# Swapping side chains on a minibinder for a Devosia ATPase

The starting design is a 78-residue helical minibinder that lays its third helix against an ATPase from Devosia. All structures and binding effects here are computed by a model, with nothing measured at the bench.

Target: MTSLSDRHSTFTVERILPGRPTHAWRFWADPALKQAWSGCHPDWTMLEEVHDFHTGGRDFSRMRDTEGAIHSMDMRYLDLLQPQRILYAYTMHLDATPLSASLVTIDLTPKSDATSMVYTEQLTMLAGDTAQRRAGTGDGFDRLVLEMERALAVLQ

Starting design: DEEIDRMDEEELMELARRALEEAARKGFPFPQRGRYNERDYYYAVVIIEDYAGEAGDRELTRLLERIRKRFQRLFRER

Modelled complex:
């Protein structure tokens, strides 16, 4: 379990996204595109979902897992600089118990016809494992890369 | 318009196809005309909306935006 000295950390995940920053941006801004890569638990039940992708807006999800526990993610967009930067804070809960709180910066920089994405998360981990959080975050962005490839392939 | 808001999935796919064909006549990439499902049309609409926006074609951009948003609602209703 996390010790007091290990509660606070920062990690970075980097990927090359197949598409220009304006196209990559839609995979956060467009609910259907966001859900295509960020939904990671097909056997869980979505109980509540909000997606309000604007500065000051809120993303929220509440899901029941297969054992009946309720997972909540509550996210507030702090600043959106389209198509270059997404800045938000979010918390995670298991039932009523807080698991973590994070500040996230996503930087999207042009790289030829692609995007260099740098995701930086600064977090307080109250329960759980930061290495697992980082791994899950990376897995999500691997799905994003795949989904963006599929989208571009439609026009090939 | 309110006509798009009332379209079912098949009607919306047909509108998307016609809009993408118009975009192709303007020089934007034209999708392969094989068997496109609703997700293929949705992705094509999303990408061409971006290209039309970059090109400054406001009329095409607005049409594709409305089609995209209608797809989003249909996907949510499933």
């Amino acid at each position: 379990m996390t010790s007091l000295s290990d509660r606070h950390s920062t990690f970075t995940v980097e990927r090359i996204l197949p598409g220009r920053p304006t196209h990559a941006w839609r995979f956060w801004a467009d609910p259907a595109l966001k859900q295509a890569w960020s939904g990671c638990h097909p056997d869980w039940t979505m109980l509540e979902e909000v997606h309000d992708f604007h500065t000051g807006g809120r993303d929220f999800s509440r899901m029941r897992d297969t054992e009946g526990a309720i997972h909540s993610m509550d996210m507030r967009y702090l600043d959106l600089l389209q198509p270059q930067r997404i800045l938000y804070a979010y918390t995670m809960h298991l039932d009523a118990t807080p698991l973590s709180a994070s500040l996230v910066t996503i930087d999207l920089t042009p790289k030829s016809d692609a995007t260099s994405m740098v995701y930086t998360e600064q977090l307080t981990m109250l329960a759980g494992d930061t290495a697992q959080r980082r791994a899950g975050t990376g897995d999500g962005f691997d799905r994003l890369v795949l989904e963006m490839e599929r989208a571009l392939a439609v026009l090939q | 318009d309110e006509e798009i808001d009332r379209m079912d999935e098949e009607e919306l796919m047909e509108l998307a196809r016609r809009a993408l064909e118009e975009a192709a006549r303007k020089g934007f990439p034209f999708p392969q005309r094989g068997r496109y499902n609703e997700r293929d049309y949705y992705y094509a609409v999303v990408i061409i909306e971006d290209y039309a926006g970059e090109a400054g074609d406001r009329e095409l951009t607005r049409l594709l935006e409305r089609i995209r948003k209608r797809f989003q609602r249909l996907f949510r209703e499933r």

Along helix 3, the binder's Y42, Y43, V46 and I47 cover a largely hydrophobic surface that includes target A32, L33, A151 and L155. Further along, binder E49 and D50 pair with target R26, and binder E54 with target R20. The loop before this helix lies beside the target's C-terminal tail, while helix 4 reaches target D30 and A32.

Each mutant is built on the running best and compared with it. Swaps are always in the binder.

## 1. V46F/D50P

V46F/D50P ranks lower than the starting design. V46 rested against target L33, and D50 bonded to target H23 and R26. The mutant cannot be placed reliably. Proline removes the charge and tends to break helices, so it is a likely culprit, though the bulkier phenylalanine may contribute.

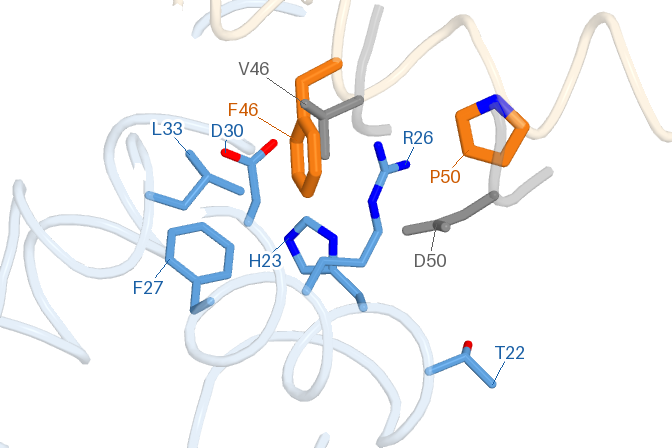
V46F/D50P, with old side chains in gray, new ones in orange and target residues, including H23, R26 and L33, in blue. Only one of the repeated predictions is pictured each time, with dashes for its possible hydrogen bonds; the discussion ignores those that don't recur across predictions.

## 2. E49F

E49F also comes out behind in the prediction. The glutamate formed a salt bridge with target R26, but the mutant's placement is too uncertain to say whether losing it matters. An aromatic ring may simply be a poor match for this polar spot.

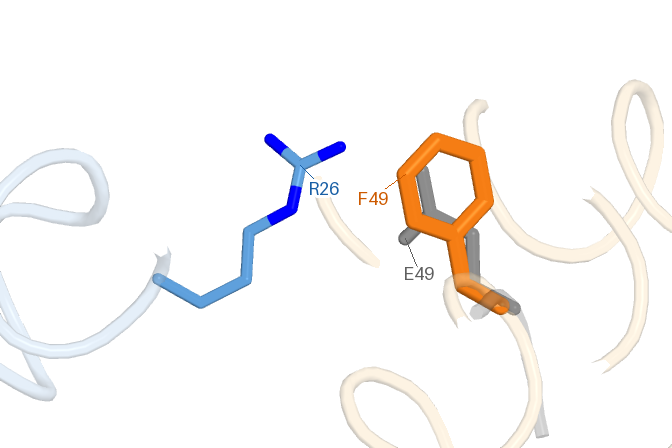
E49F beside target R26.

## 3. P31Q/I47L

P31Q/I47L ranks higher and becomes the running best. In the loop, P31 only grazed the target's tail, whereas Q31 makes a backbone-to-backbone hydrogen bond with target L155. L47 keeps the isoleucine's partners, target H23, A151, L152 and L155. Replacing proline frees a backbone NH and may let the loop settle, but the swaps are not tested separately here.

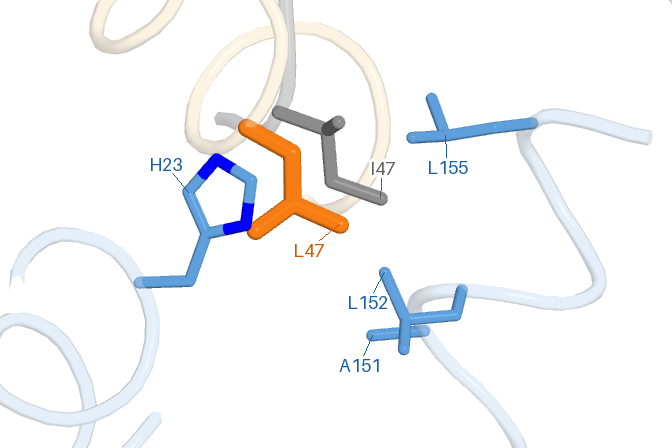
I47L among target H23, A151, L152 and L155.

## 4. Q31R/Y51H

With Q31R/Y51H, the design ranks lower. R31 keeps the backbone bond to target L155. On helix 3, Y51 lay against target R20 and H23, while H51 offers only a hydrogen bond to that arginine. Thinner packing could explain the drop, as could the added charge in the loop.

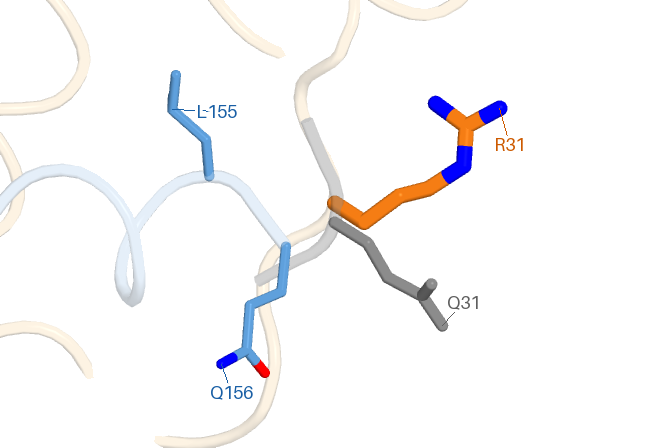
Q31R next to target L155 and Q156.

## 5. P29K/R39E

P29K/R39E comes out behind. R39 paired with target E147 while sitting near the like-charged target R150, and E39 just reverses which one attracts and which repels. K29, like the proline, hardly reaches the target, and binder Q31 loses its backbone bond to target L155. The loop may be loosening with no net electrostatic return.

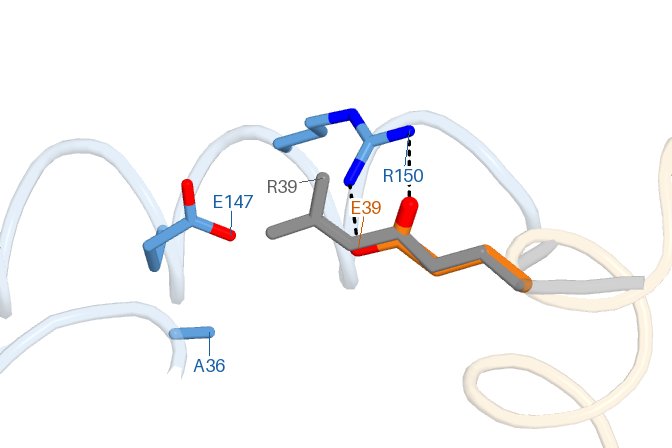
R39E near target A36, E147 and R150.

## 6. D40L/D50S

D40L/D50S ranks far lower. Both aspartates made salt bridges from helix 3, D40 to target R150 and D50 to target R26, and the model finds no dependable arrangement without them. Removing two well-separated anchors probably explains this, although their shares are unknown.

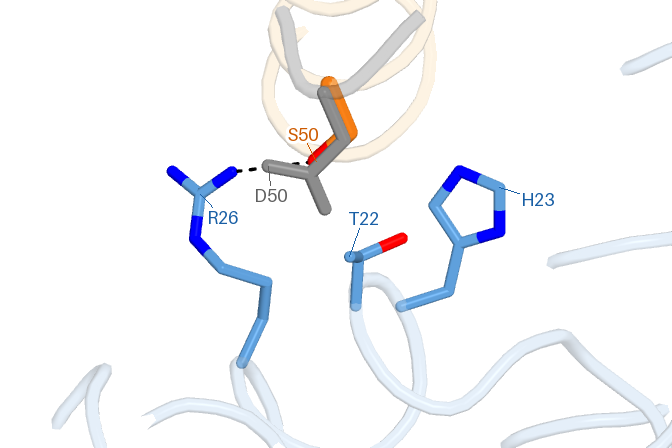
D50S with target T22, H23 and R26.

## 7. A44Q

The single swap A44Q falls far behind. The alanine, on helix 3, only brushed target V154 and L155, yet with glutamine the docking becomes uncertain. The likely reading is that there is room for a methyl group and little more, so a residue with scant contact can still be constrained.

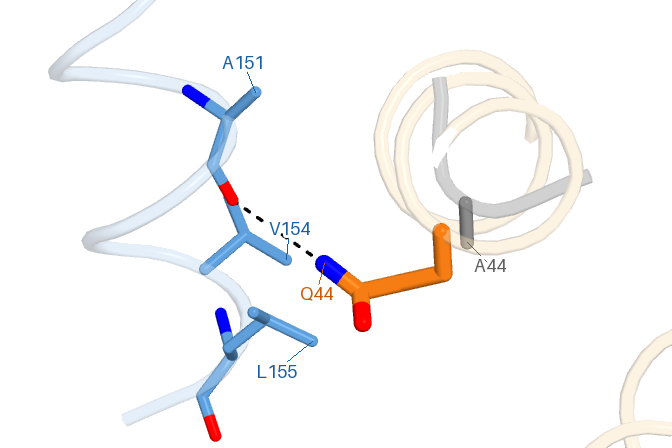
A44Q facing target A151, V154 and L155.

## 8. E54A

E54A ranks lower. The glutamate made a salt bridge with target R20 and a hydrogen bond to target T22, and alanine holds no lasting contact. Those polar links appear to help secure the far end of helix 3.

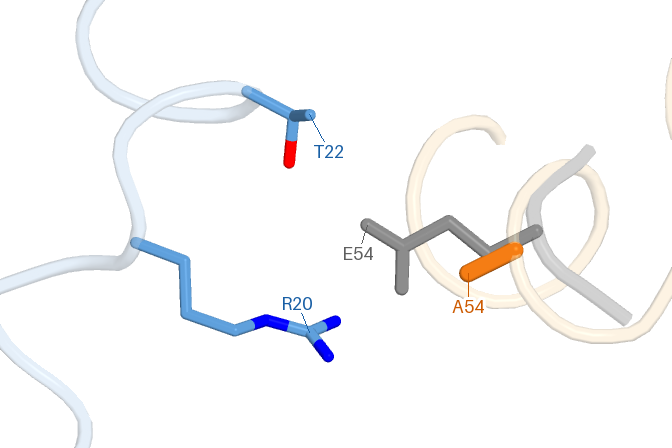
E54A beside target R20 and T22.

## 9. Y36R/D40E

Y36R/D40E comes out ahead, and both swaps carry forward. R36 does what the tyrosine did, lying against target V154 and hydrogen bonding to its backbone. E40 still touches that valine but lacks the aspartate's salt bridge to target R150. Binder Q31 and Y43 gain packing against target Q156 and V154, respectively, so a closer fit along the tail may be the benefit.

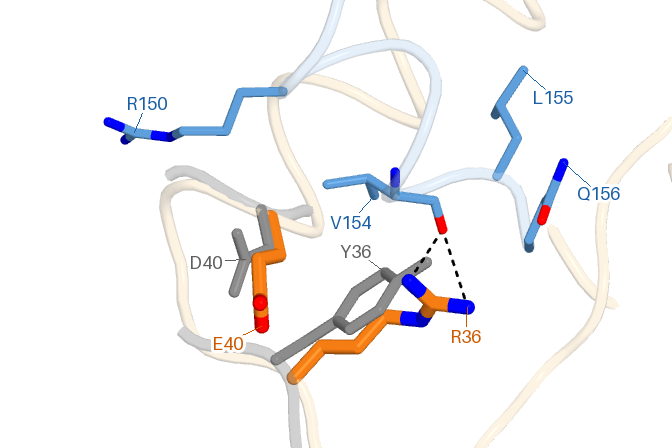
Y36R/D40E with target R150, V154, L155 and Q156.

## 10. E49R

The charge reversal E49R ranks higher and is kept. The salt bridge to target R26 disappears, and R49 finds no stable partner on the target. Binder Y43 gains packing against target E147 and R150, and binder A44 against target V154, while the loop loses hydrogen bonds to the tail. These mixed changes do not clearly explain the gain, but they suggest that E49F suffered from something besides the lost bridge.

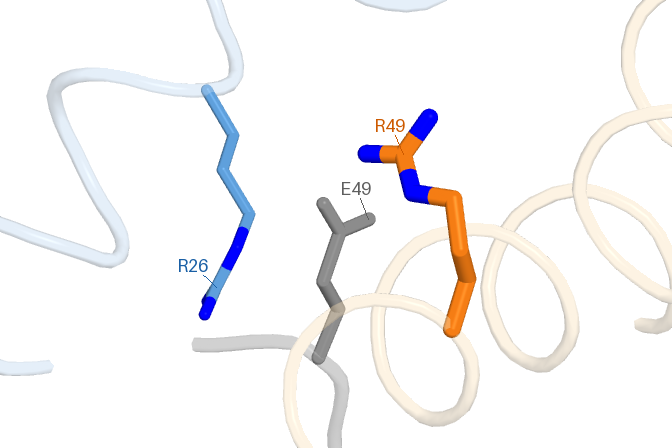
E49R near target R26.

## 11. R39F/R68T

R39F/R68T lands far behind the running best. R39 touched target A36, and R68, on helix 4, had a salt bridge with target D30. No trustworthy complex emerges for the mutant. Losing that bridge is a plausible cause, but so is putting a ring near the target's charged E147 and R150.

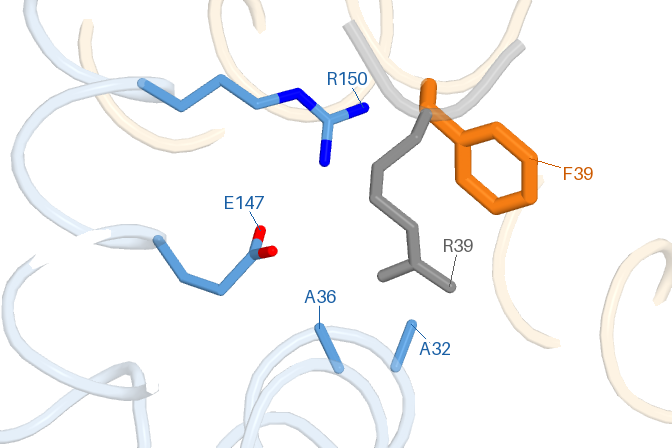
R39F among target A32, A36, E147 and R150.

## 12. P29F/L47Y

P29F/L47Y ranks far lower too. P29 shared a backbone hydrogen bond with target Q156, and L47 nestled among target H23, R26 and L155. The new contacts cannot be read with confidence. Tyrosine may be too large for the leucine's pocket, and the loop may miss the stiffness of proline.

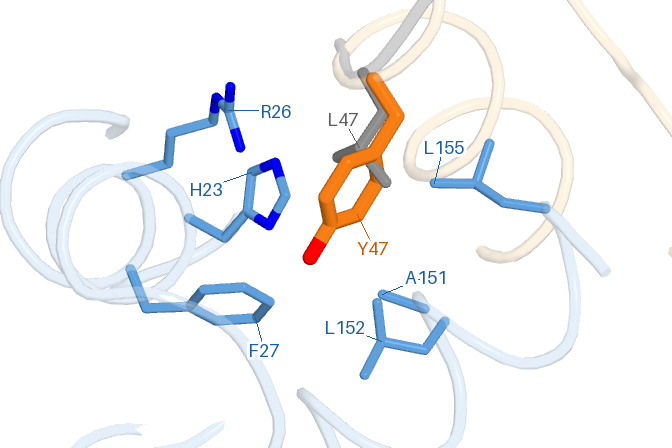
L47Y surrounded by target residues including H23, R26, F27 and L155.

## 13. R36F

R36F comes out ahead and becomes the running best. Both side chains lie against target V154, and no new contact accounts for the gain. The arginine had already lost its hydrogen bond there, so a hydrophobic ring is presumably a better partner for the valine.

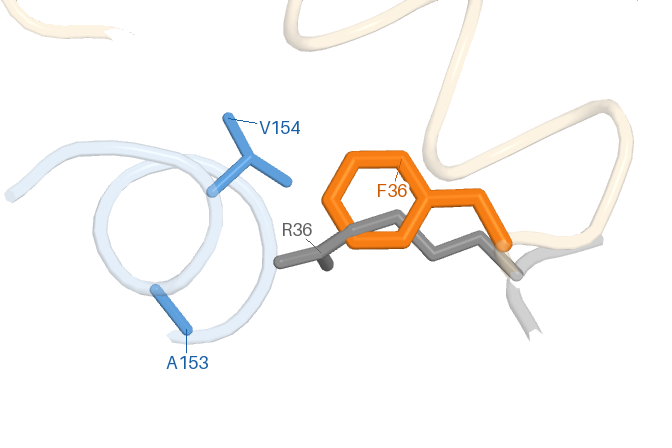
R36F beside target A153 and V154.

## 14. Y42Q/R68Y

The prediction puts Y42Q/R68Y far behind. Y42 hydrogen bonded to target D30 and covered target A32 and L33, while R68 paired with the same aspartate. The mutant has no well-defined binding mode, perhaps because both of these partners for the aspartate go at once, along with the ring's packing.

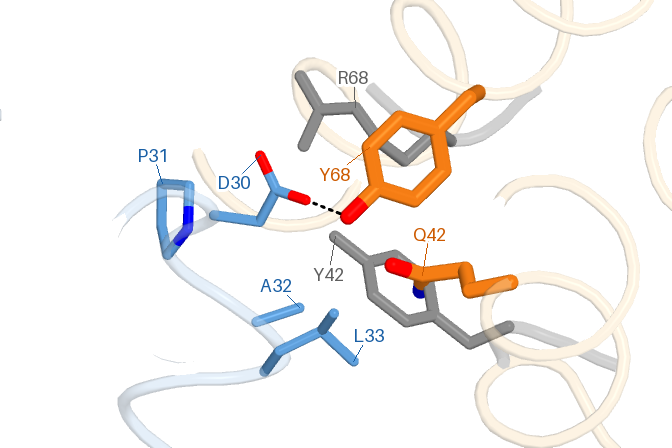
Y42Q/R68Y around target D30, P31, A32 and L33.

## 15. E21R/N37D

E21R/N37D ranks higher, and the pair carries forward. Position 21, on helix 2, has no persistent target contact with either residue. N37 had none either, but D37 forms a salt bridge with target R150, and binder Q31 gains a hydrogen bond and packing with target L155. The bridge is the most visible explanation, though an indirect effect of E21R remains possible.

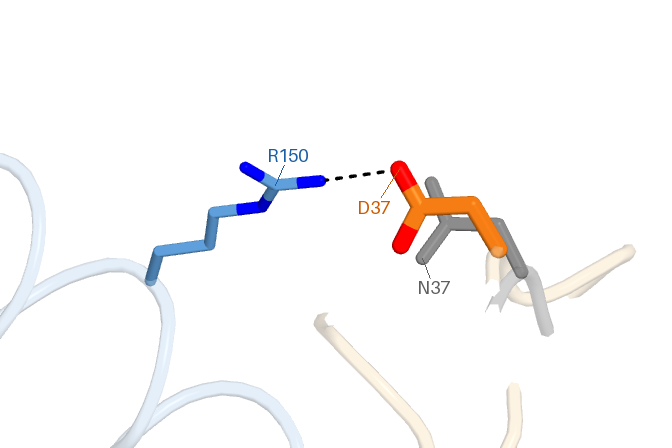
N37D next to target R150.

## 16. L47I

Reverting with L47I leaves the ranking about level, so leucine stays. Isoleucine keeps contact with target R26 and L155 but not target H23. Either aliphatic shape seems acceptable, which hints that P31Q mattered more in mutant 3, although the background has since changed.

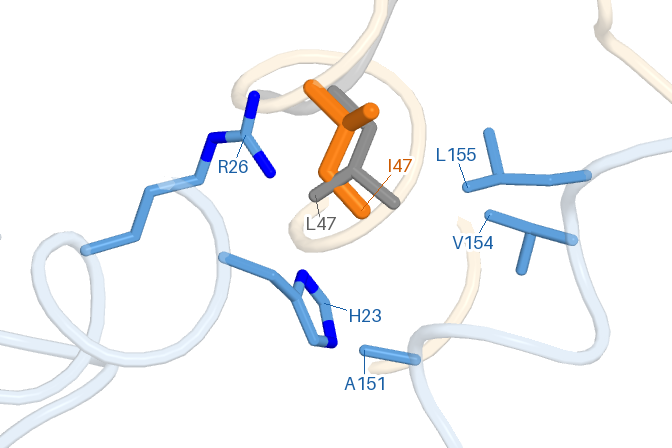
L47I among target H23, R26, A151, V154 and L155.

## 17. Q31T/F75Y

Q31T/F75Y comes out behind. Q31 hydrogen bonded to the backbone of target A153 and L155. The shorter threonine loses those bonds while keeping the main-chain link to target V154. On helix 4, Y75 gives up the phenylalanine's contact with target A32. Either loss could be responsible.

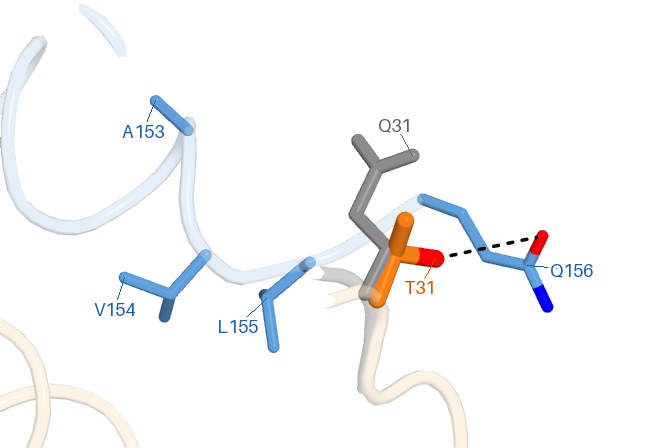
Q31T along target A153, V154, L155 and Q156.

## 18. F30N/D37N

F30N/D37N ranks far lower. The backbone of F30 bonded to target Q156 and D37 paired with target R150, whereas both asparagines merely skim the target. Binder P29 and Q31 also lose hydrogen bonds to the tail, which suggests that the whole loop slips.

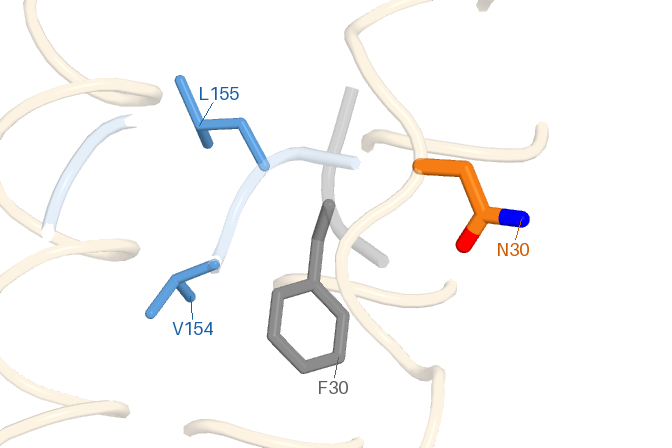
F30N near target V154 and L155.

## 19. Q31W/Y42F

Q31W/Y42F falls far behind in the prediction. W31 touches target Q156 but makes none of the glutamine's hydrogen bonds. F42 still covers target A32 and L33, yet has no hydroxyl to offer target D30. Binder V46 and F75 lose their packing as well. Hydrophobic contact apparently cannot replace the polar bonds at one or both sites.

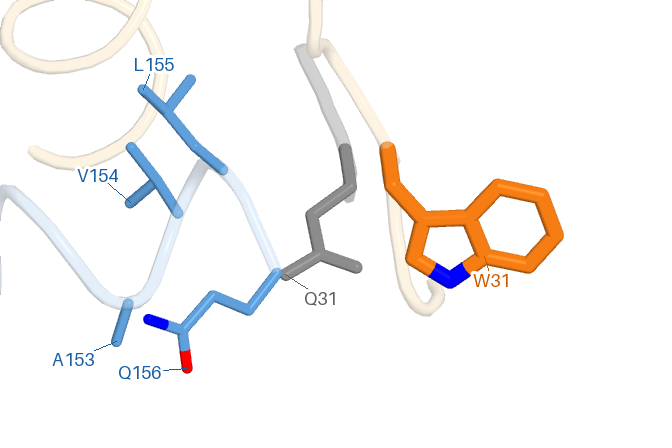
Q31W beside target A153, V154, L155 and Q156.

## The final design and what the target wants

The best design overall is mutant 15, which carries E21R/P31Q/Y36F/N37D/D40E/I47L/E49R relative to the start. It ranks far higher than the starting design, and its interface is predicted with confidence.

Final design: DEEIDRMDEEELMELARRALREAARKGFPFQQRGRFDEREYYYAVVLIRDYAGEAGDRELTRLLERIRKRFQRLFRER

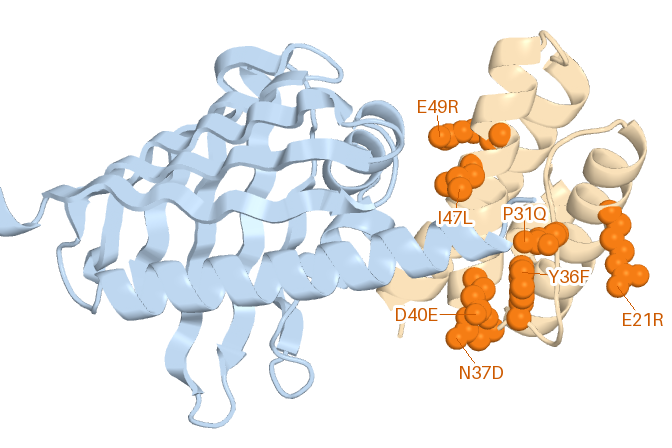
The final complex, with the target in pale blue, the binder in pale orange and side chains that differ from the start as orange spheres.

The predictions favor a snug hydrophobic face on helix 3. Binder Y42 and Y43 both cover target L33 while hydrogen bonding to target D30 and E147, respectively. Beside them, the favored residues are a small alanine at 44, valine at 46, and leucine or isoleucine at 47.

Around that face, they favor complementary charges: binder D37 and E40 for target R150, binder D50 for target R26, and binder R68 for target D30. Binder R76 also pairs with the target's E49, though no swap tests it. Glutamate is preferred to alanine at binder position 54. Not every salt bridge is needed, since arginine at binder position 49 outranks the glutamate that made one.

They also favor a loop that grips the target's tail, A153 to Q156. Binder P29 and F30 supply backbone hydrogen bonds, binder Q31 bonds through both side chain and backbone, and binder F36 rests on target V154.

The clearest things to avoid in the binder are glutamine at 44, phenylalanine at 49 and alanine at 54, each tested alone. The paired swaps argue, less directly, against aromatic rings at 46 or 47, proline within helix 3, and replacing Q31, D37, Y42, D50 or R68.